# Editing a helical minibinder against an S4 domain protein

The target is an RNA-binding S4 domain-containing protein from Alphaproteobacteria, and the sequence used here may be a single domain of it.

Target sequence: MDAWLWRTRFFKTRALATAVVSKGRVRINGERVKKASRLIRPGDILTFPQGNAIRVIRMLAPAERRGSAPEAQTHYEPVPDDPDD

The starting binder has 84 residues: HEAERREMESVRREVERRLGRPVDRAAFERSFSAYRRVFRARSGGQPVSPAERRRQREKIIELAVDDMIDYYTPFMRALRAQNQ

Modelled complex:
């Protein structure tokens, strides 16, 4: 999981991604995860801090390398906010 | 909309009661919105029973309490300051 978060450019260093996961700041489908090596699968919803924001994204695909920002964005999609009535 | 905002305020009061202190309003609202989105996505956008809605409310309260505790830690302060 930490490698994926680094490869998809959510965190600028692998060490930072590992720290965020190991401190329990990443959740999969609402459940706190502390194992940095925890596997994530397509369809999983990840919640984690990024700067002053909380990202809520759906994993679409595993990542094999840290690519460009456009390449990284092919691996996930945002979970939209609730629409207005 | 109005009903959702009332629920958010109710949850904020309970989070503050459990922490014994006020919370940063913007940080709480981001946390609440995030977990509402998670549960909505996991239910496929379908209505849930009143019992399940109460269970989700309790879980959101617990998650928000954890986030508000985390928000004030040195690690989270450094993370926000450095931008990711």
């Amino acid at each position: 999981m930490d490698a994926w978060l680094w490869r998809t450019r959510f965190f600028k260093t692998r060490a930072l991604a590992t720290a965020v996961v190991s401190k329990g700041r990443v959740r999969i489908n609402g459940e706190r995860v502390k194992k940095a090596s925890r596997l994530i699968r397509p369809g999983d919803i990840l919640t984690f801090p990024q700067g002053n924001a909380i990202r809520v994204i759906r994993m679409l695909a595993p990542a094999e390398r840290r690519g460009s920002a456009p390449e990284a964005q092919t691996h996930y999609e945002p979970v939209p906010d609730d629409p207005d009535d | 909309h109005e009903a959702e905002r009332r629920e958010m305020e109710s949850v904020r009061r309970e989070v503050e009661r459990r922490l014994g202190r006020p919370v940063d309003r913007a940080a709480f609202e981001r946390s609440f919105s995030a977990y509402r989105r998670v549960f909505r996505a996991r239910s496929g956008g379908q209505p849930v029973s009143p019992a399940e809605r109460r269970r989700q409310r309790e879980k959101i309260i617990e998650l928000a309490v954890d986030d508000m505790i985390d928000y004030y830690t040195p690690f989270m302060r450094a993370l926000r300051a450095q931008n990711q």

The site runs from a target helix bearing Leu16 and Val20, past a basic cluster of Arg25, Arg27 and Arg32, across strands carrying Ile45, Ile54 and Val56, to an acidic tail with Asp81, Asp82 and Asp85.

All structures and binding outcomes here are computed predictions, and none comes from an experiment. Each round edits the incumbent, the best design so far, and is judged against it.

## Helix 2 and the target's strands

Round 1 combines S31M+V38H+M76Y and is predicted to impair binding, so the starting design stays. Beforehand, binder Ser31 grazes target Ile54, binder Val38 rests on target Asn29, and binder Met76 lies against target Arg25 and Pro49. The variant cannot be placed reliably on the target, and no single edit can be blamed.

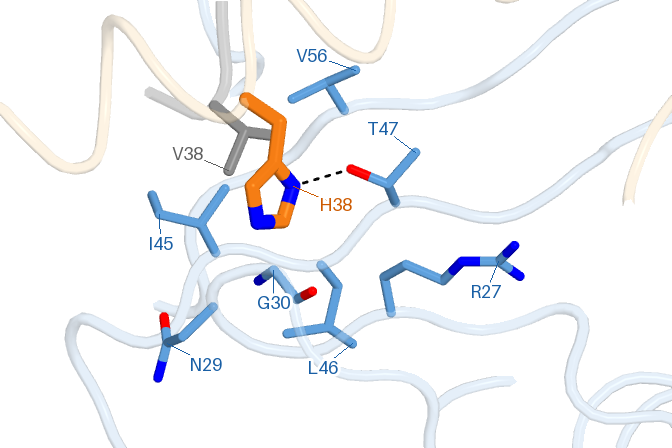
V38H near target Asn29, Ile45 and Val56, with the old side chain in gray, the new one in orange and target residues in blue. Here and below, any dashes link polar atoms that lie close in one sampled model; the text follows the consensus of the predictions, so the two can differ.

In round 2, Y35H is predicted to improve binding and is carried forward. The tyrosine hydrogen-bonds to target Arg27 and touches both it and Thr47, while the smaller histidine only leans on Arg27. Elsewhere, binder Thr73 gains a hydrogen bond to target Arg25 and binder Ala41 meets target Val79, although losses include the salt bridge from binder Asp66 to target Arg32. This mixed exchange does not clearly explain the gain.

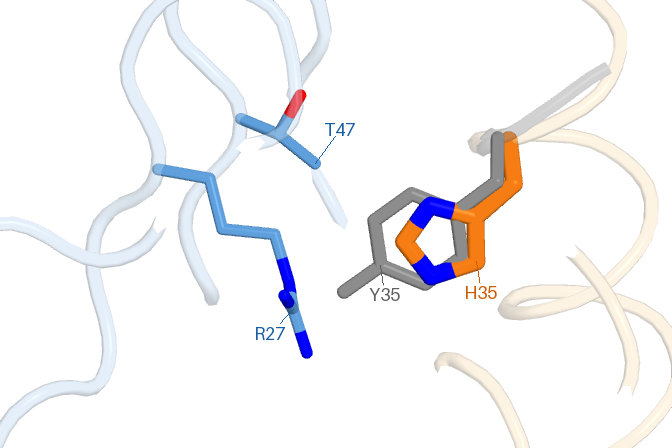
Y35H beside target Arg27 and Thr47.

V38W, in round 3, is predicted to impair binding and is dropped. The incumbent's valine sits against target Ile45, and tryptophan extends that contact to Asn29 and Gly30. However, binder Arg42 loses its hydrogen bond to the backbone of target Asn29, suggesting that the large ring crowds this loop.

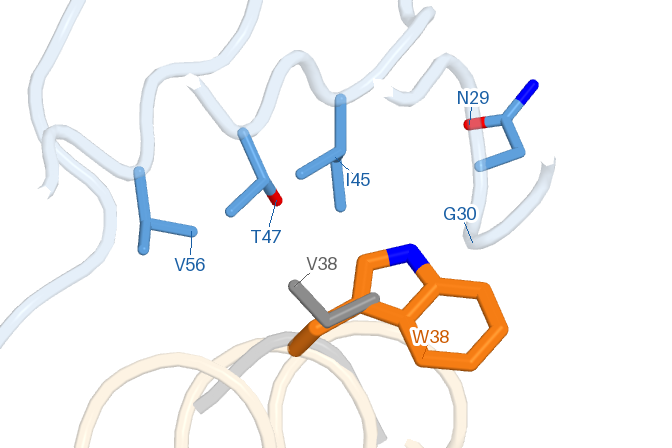
V38W among target Asn29, Gly30 and Ile45.

## Helices 4 and 3

Round 4 tries R80W, which is also predicted to impair binding and is set aside. The arginine only brushes target Gly51 and Asn52, whereas tryptophan lies against Gln50 and Gly51. Binder Asp66 gains salt bridges, but the Thr73 and Ala41 contacts from round 2 disappear. A bulky ring here may shift how the whole binder sits.

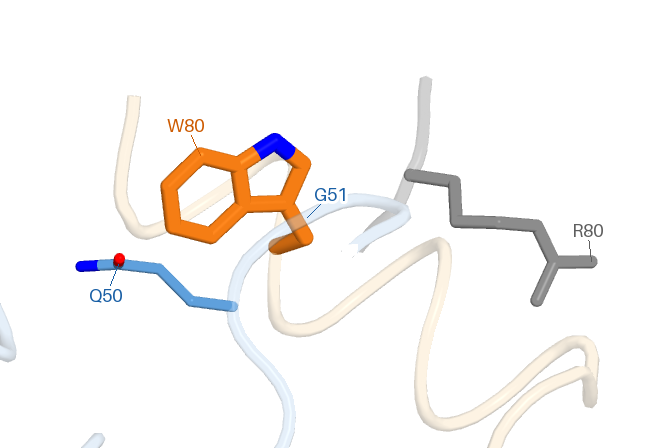
R80W by target Gln50 and Gly51, with the old binder laid onto the new pose.

With D66W, round 5 is predicted to impair binding severely, so the aspartate stays. Both side chains make only glancing contact with target Arg27 and Arg32, but in the variant binder Asp70 loses its salt bridge to target Arg32. Replacing a negative charge with bulk probably suits the basic cluster poorly, since charges attract even without close contact.

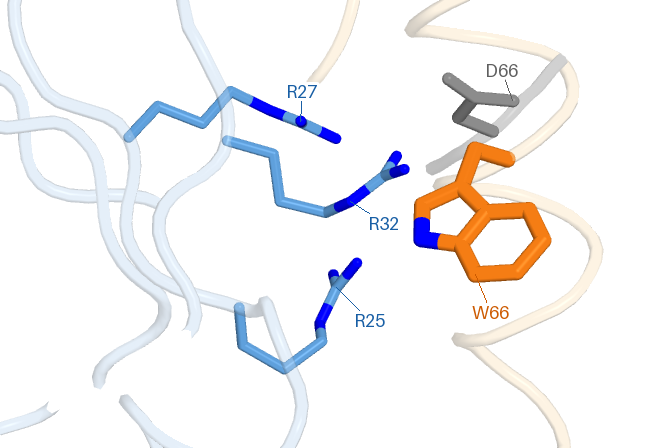
D66W facing target Arg25, Arg27 and Arg32.

## Helix 1, behind the interface

Round 6 makes V15I, leaving predicted binding essentially unchanged and the incumbent in place. Neither residue keeps a steady contact with the target, so the extra carbon appears to have little to offer.

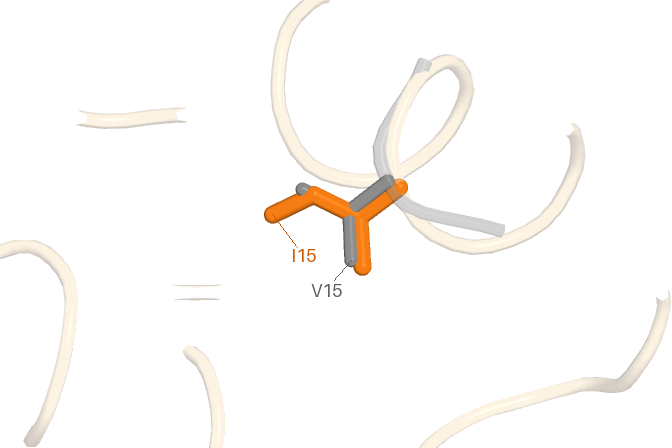
V15I, with no target residue near enough to be drawn.

## The faces of helices 3 and 2

D67W is the edit in round 7, and it is predicted to impair binding. Binder Asp67 forms a salt bridge with target Arg27, which tryptophan trades for contact with target Pro49 and Ile54. Neighboring binder Asp66 picks up bridges to target Arg27 and Arg32, but apparently neither these nor the nonpolar contacts repay the loss. The edit is discarded.

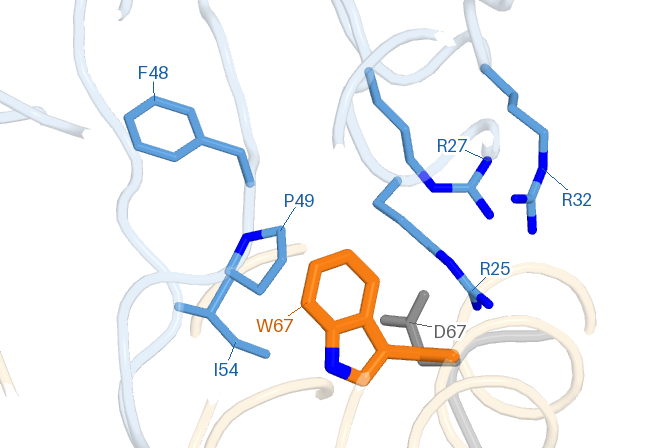
D67W amid target Arg27, Pro49 and Ile54.

In round 8, R40K makes no appreciable difference to predicted binding and is not kept. Arginine lies against target Asp82 and forms a salt bridge with it, while lysine scarcely reaches it. Keeping a positive charge near the acidic tail may be enough.

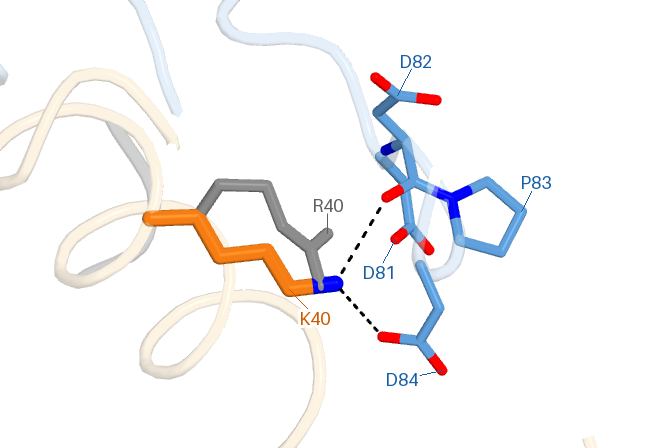
R40K next to target Asp81, Asp82 and Asp84.

Round 9, R42Q, likewise leaves predicted binding about level, and the incumbent stands. Arginine touches target Asn29 and hydrogen-bonds to its backbone, whereas glutamine only skims target Asn29 and Ile45. That bond therefore seems dispensable, and its loss alone is unlikely to explain round 3.

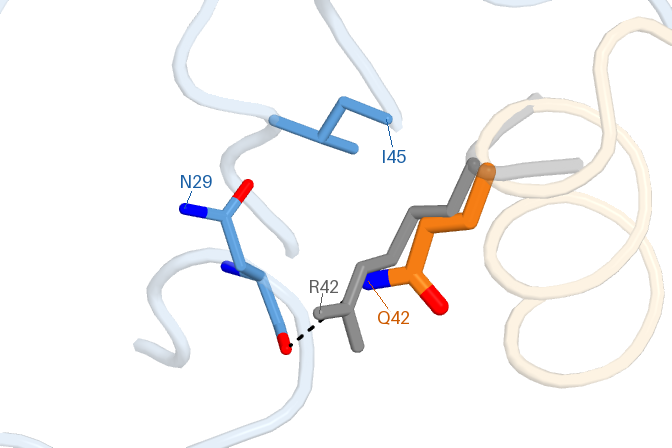
R42Q near target Asn29 and Ile45.

Round 10 introduces D67R, which is predicted to impair binding greatly and is rejected. The aspartate that pairs with target Arg27 becomes a long, positive residue, and the model finds no dependable arrangement for the complex. Repulsion from the basic cluster is a plausible cause.

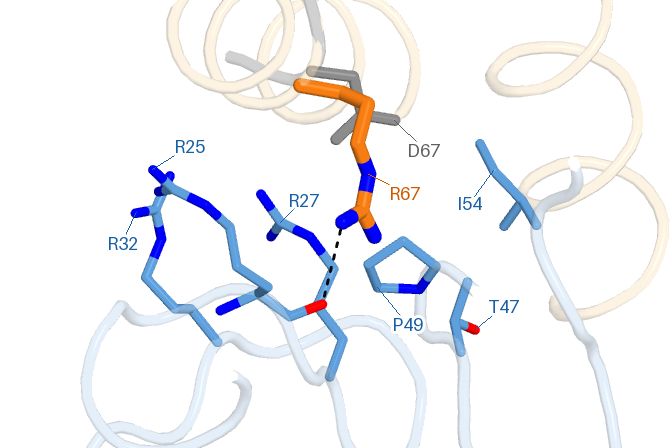
D67R with target Arg25, Arg27 and Arg32.

R30E, in round 11, is predicted to leave binding much as it is, so arginine remains. The arginine contacts target Asn52 and hydrogen-bonds to its backbone. Glutamate instead lies along target Ala53 and Ile54, bonding to the latter's backbone. Because backbone offers both donors and acceptors, this charge reversal may simply swap one bond for another.

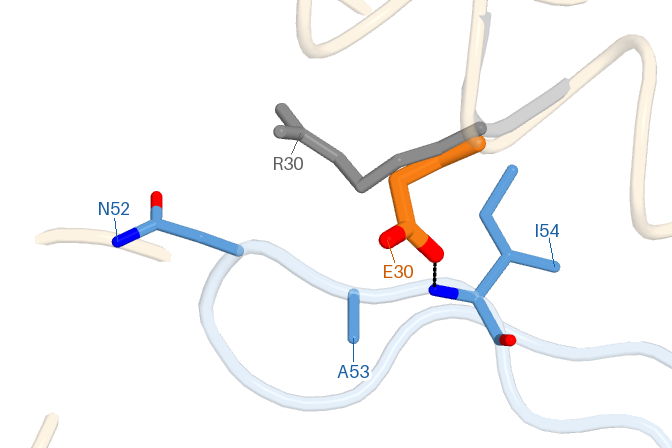
R30E along target Asn52, Ala53 and Ile54.

Round 12 tests A41K, which is predicted to impair binding and goes no further. Alanine touches target Val79. Lysine keeps that contact and adds target Ile45, but brings its charge close to target Arg58. Binder Arg40 also lets go of target Asp82, though round 8 suggests this costs little, leaving repulsion as the likelier reason.

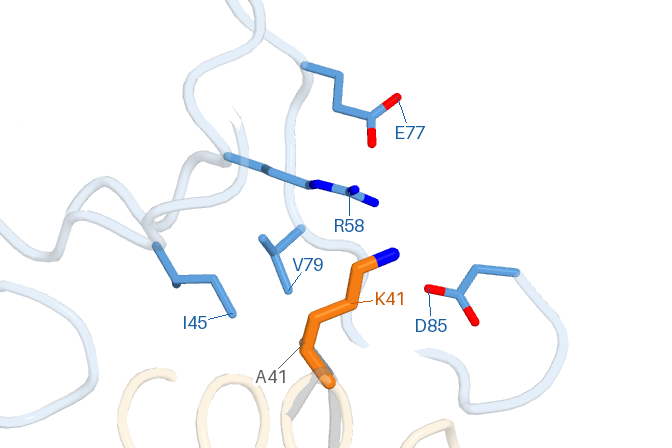
A41K among target Ile45, Arg58 and Val79.

In round 13, D67P is predicted to impair binding sharply, and the incumbent holds. The variant has no trustworthy modelled placement. Proline removes the charge that pairs with target Arg27 and, lacking a backbone amide hydrogen, may also distort binder helix 3.

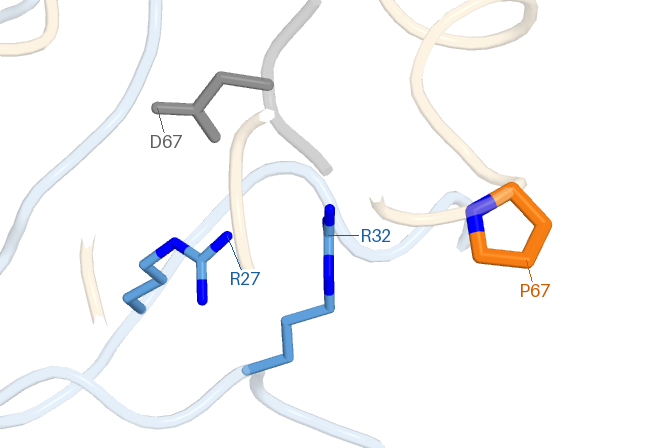
D67P near target Arg27 and Arg32, with the variant laid onto the earlier design's pose.

## The acidic tail and the basic cluster

Round 14 brings E4R, which is predicted to improve binding and joins the incumbent. The glutamate sits near target Asp82, a like charge, whereas arginine forms a salt bridge with target Asp85. Turning repulsion into attraction probably accounts for the gain, even though binder Arg40 loses its bridge to target Asp82.

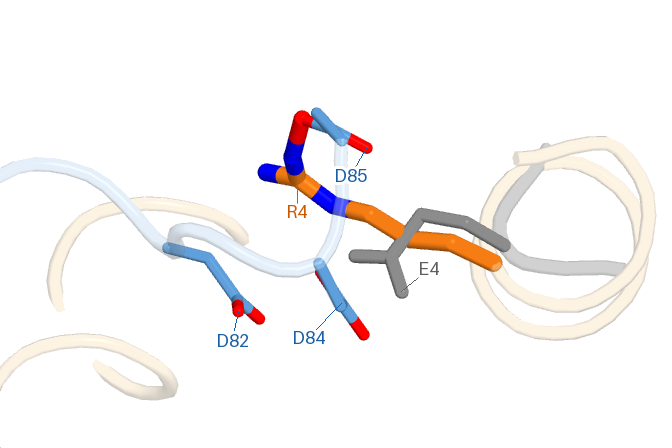
E4R beside target Asp82, Asp84 and Asp85.

Together, E2R+L63A+D70A are predicted to improve binding in round 15, and all three are carried forward. Binder position 2 has no lasting target contact in either form, and position 63 touches target Arg27 as leucine or alanine. Binder Ala70 still meets target Arg25 but gives up the aspartate's salt bridges to Arg25 and Arg32. Meanwhile, binder Lys59 gains a bridge to target Glu31. No edit is isolated, so D70A could be helpful, neutral or a cost that the others outweigh.

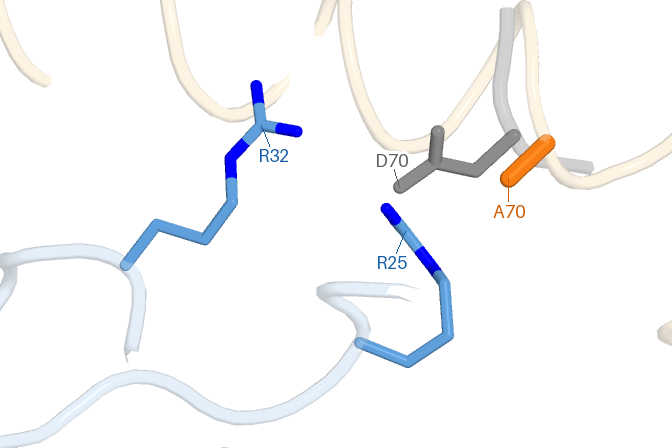
D70A facing target Arg25 and Arg32.

## Around target Pro49 and Asn29

M76L, in round 16, is predicted to impair binding by a large margin, so methionine stays. It lies against target Arg25 and Pro49, while leucine hardly reaches Pro49. Both are hydrophobic, but the shorter, branched side chain seems unable to span the same surface, and new contacts elsewhere do not compensate.

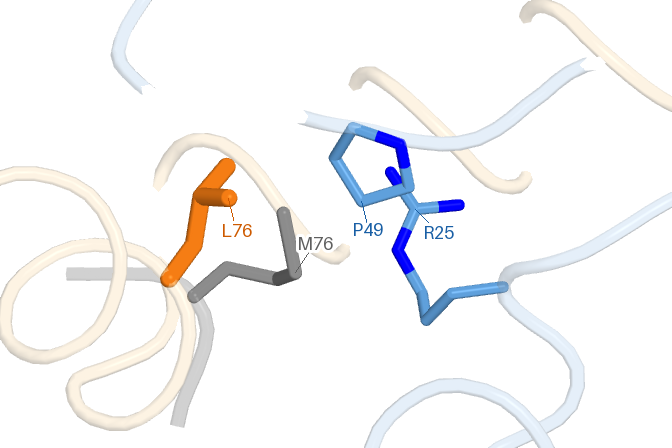
M76L beside target Arg25 and Pro49.

Round 17 makes F39E, which is predicted to improve binding and is adopted. Neither side chain is in steady contact with the target. Binder Arg42 shifts its hydrogen bond back to the backbone of target Asn29, binder Val38 leaves that residue, and binder Arg4 loses its bridge to target Asp85. These changes offer no clear reason for the gain.

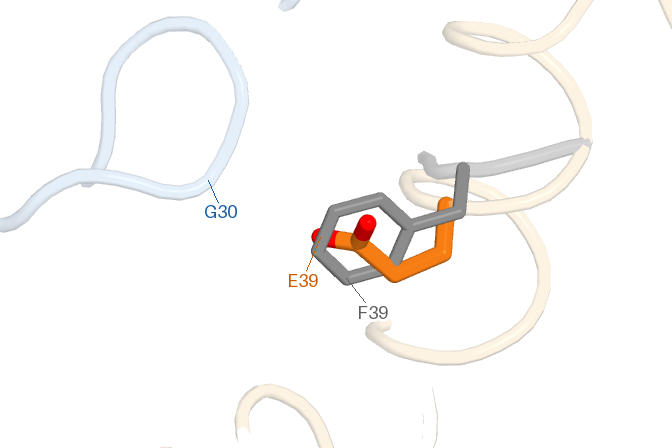
F39E near target Gly30.

## The whole interface

The best design overall carries E2R+E4R+Y35H+F39E+L63A+D70A. It is predicted to bind far better than the start, and its interface is modelled with confidence.

Its sequence: HRARRREMESVRREVERRLGRPVDRAAFERSFSAHRRVERARSGGQPVSPAERRRQREKIIEAAVDDMIAYYTPFMRALRAQNQ

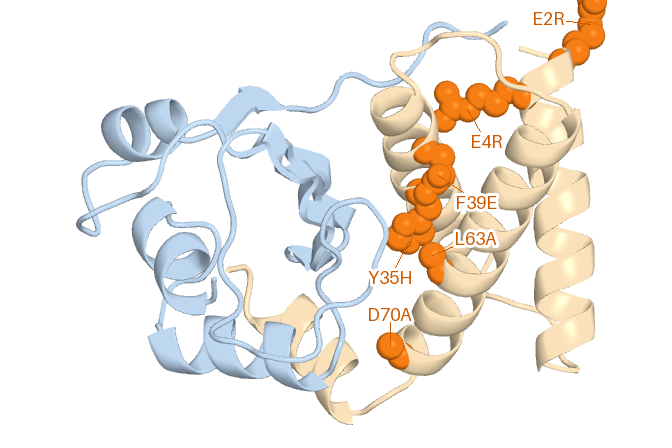
The final complex, with the target in pale blue, the binder in pale orange and side chains that differ from the start as orange spheres.

At the target's basic cluster, the predictions favor aspartates at binder positions 66 and 67. In the final model, Asp66 pairs with target Arg27 and Arg32, and Asp67 now pairs with target Arg25. Alanine is acceptable at binder positions 63 and 70, at least alongside E2R, and histidine is preferred to tyrosine at 35.

The target's nonpolar surfaces call for hydrophobic side chains of fitting shape. Binder Met76 spans target Arg25 and Pro49, while compact binder Val38 rests on target Ile45 and Val56. Binder Ala34 meets target Ile54, and binder Phe75 and Leu79 cover the target helix around Val20, though these three are untested.

Near the acidic tail, the predictions favor positive charge. Binder Arg36, Arg37 and Arg40 supply the salt bridges, lysine serves about as well at 40, and arginine is preferred to glutamate at 4. Binder positions 30 and 42 tolerate the polar replacements tried, and glutamate is favored over phenylalanine at 39 for reasons the contacts leave open.

The binder changes to avoid, by these predictions, are tryptophan at 38, 66, 67 or 80, arginine or proline at 67, leucine at 76, and lysine at 41, where it approaches target Arg58.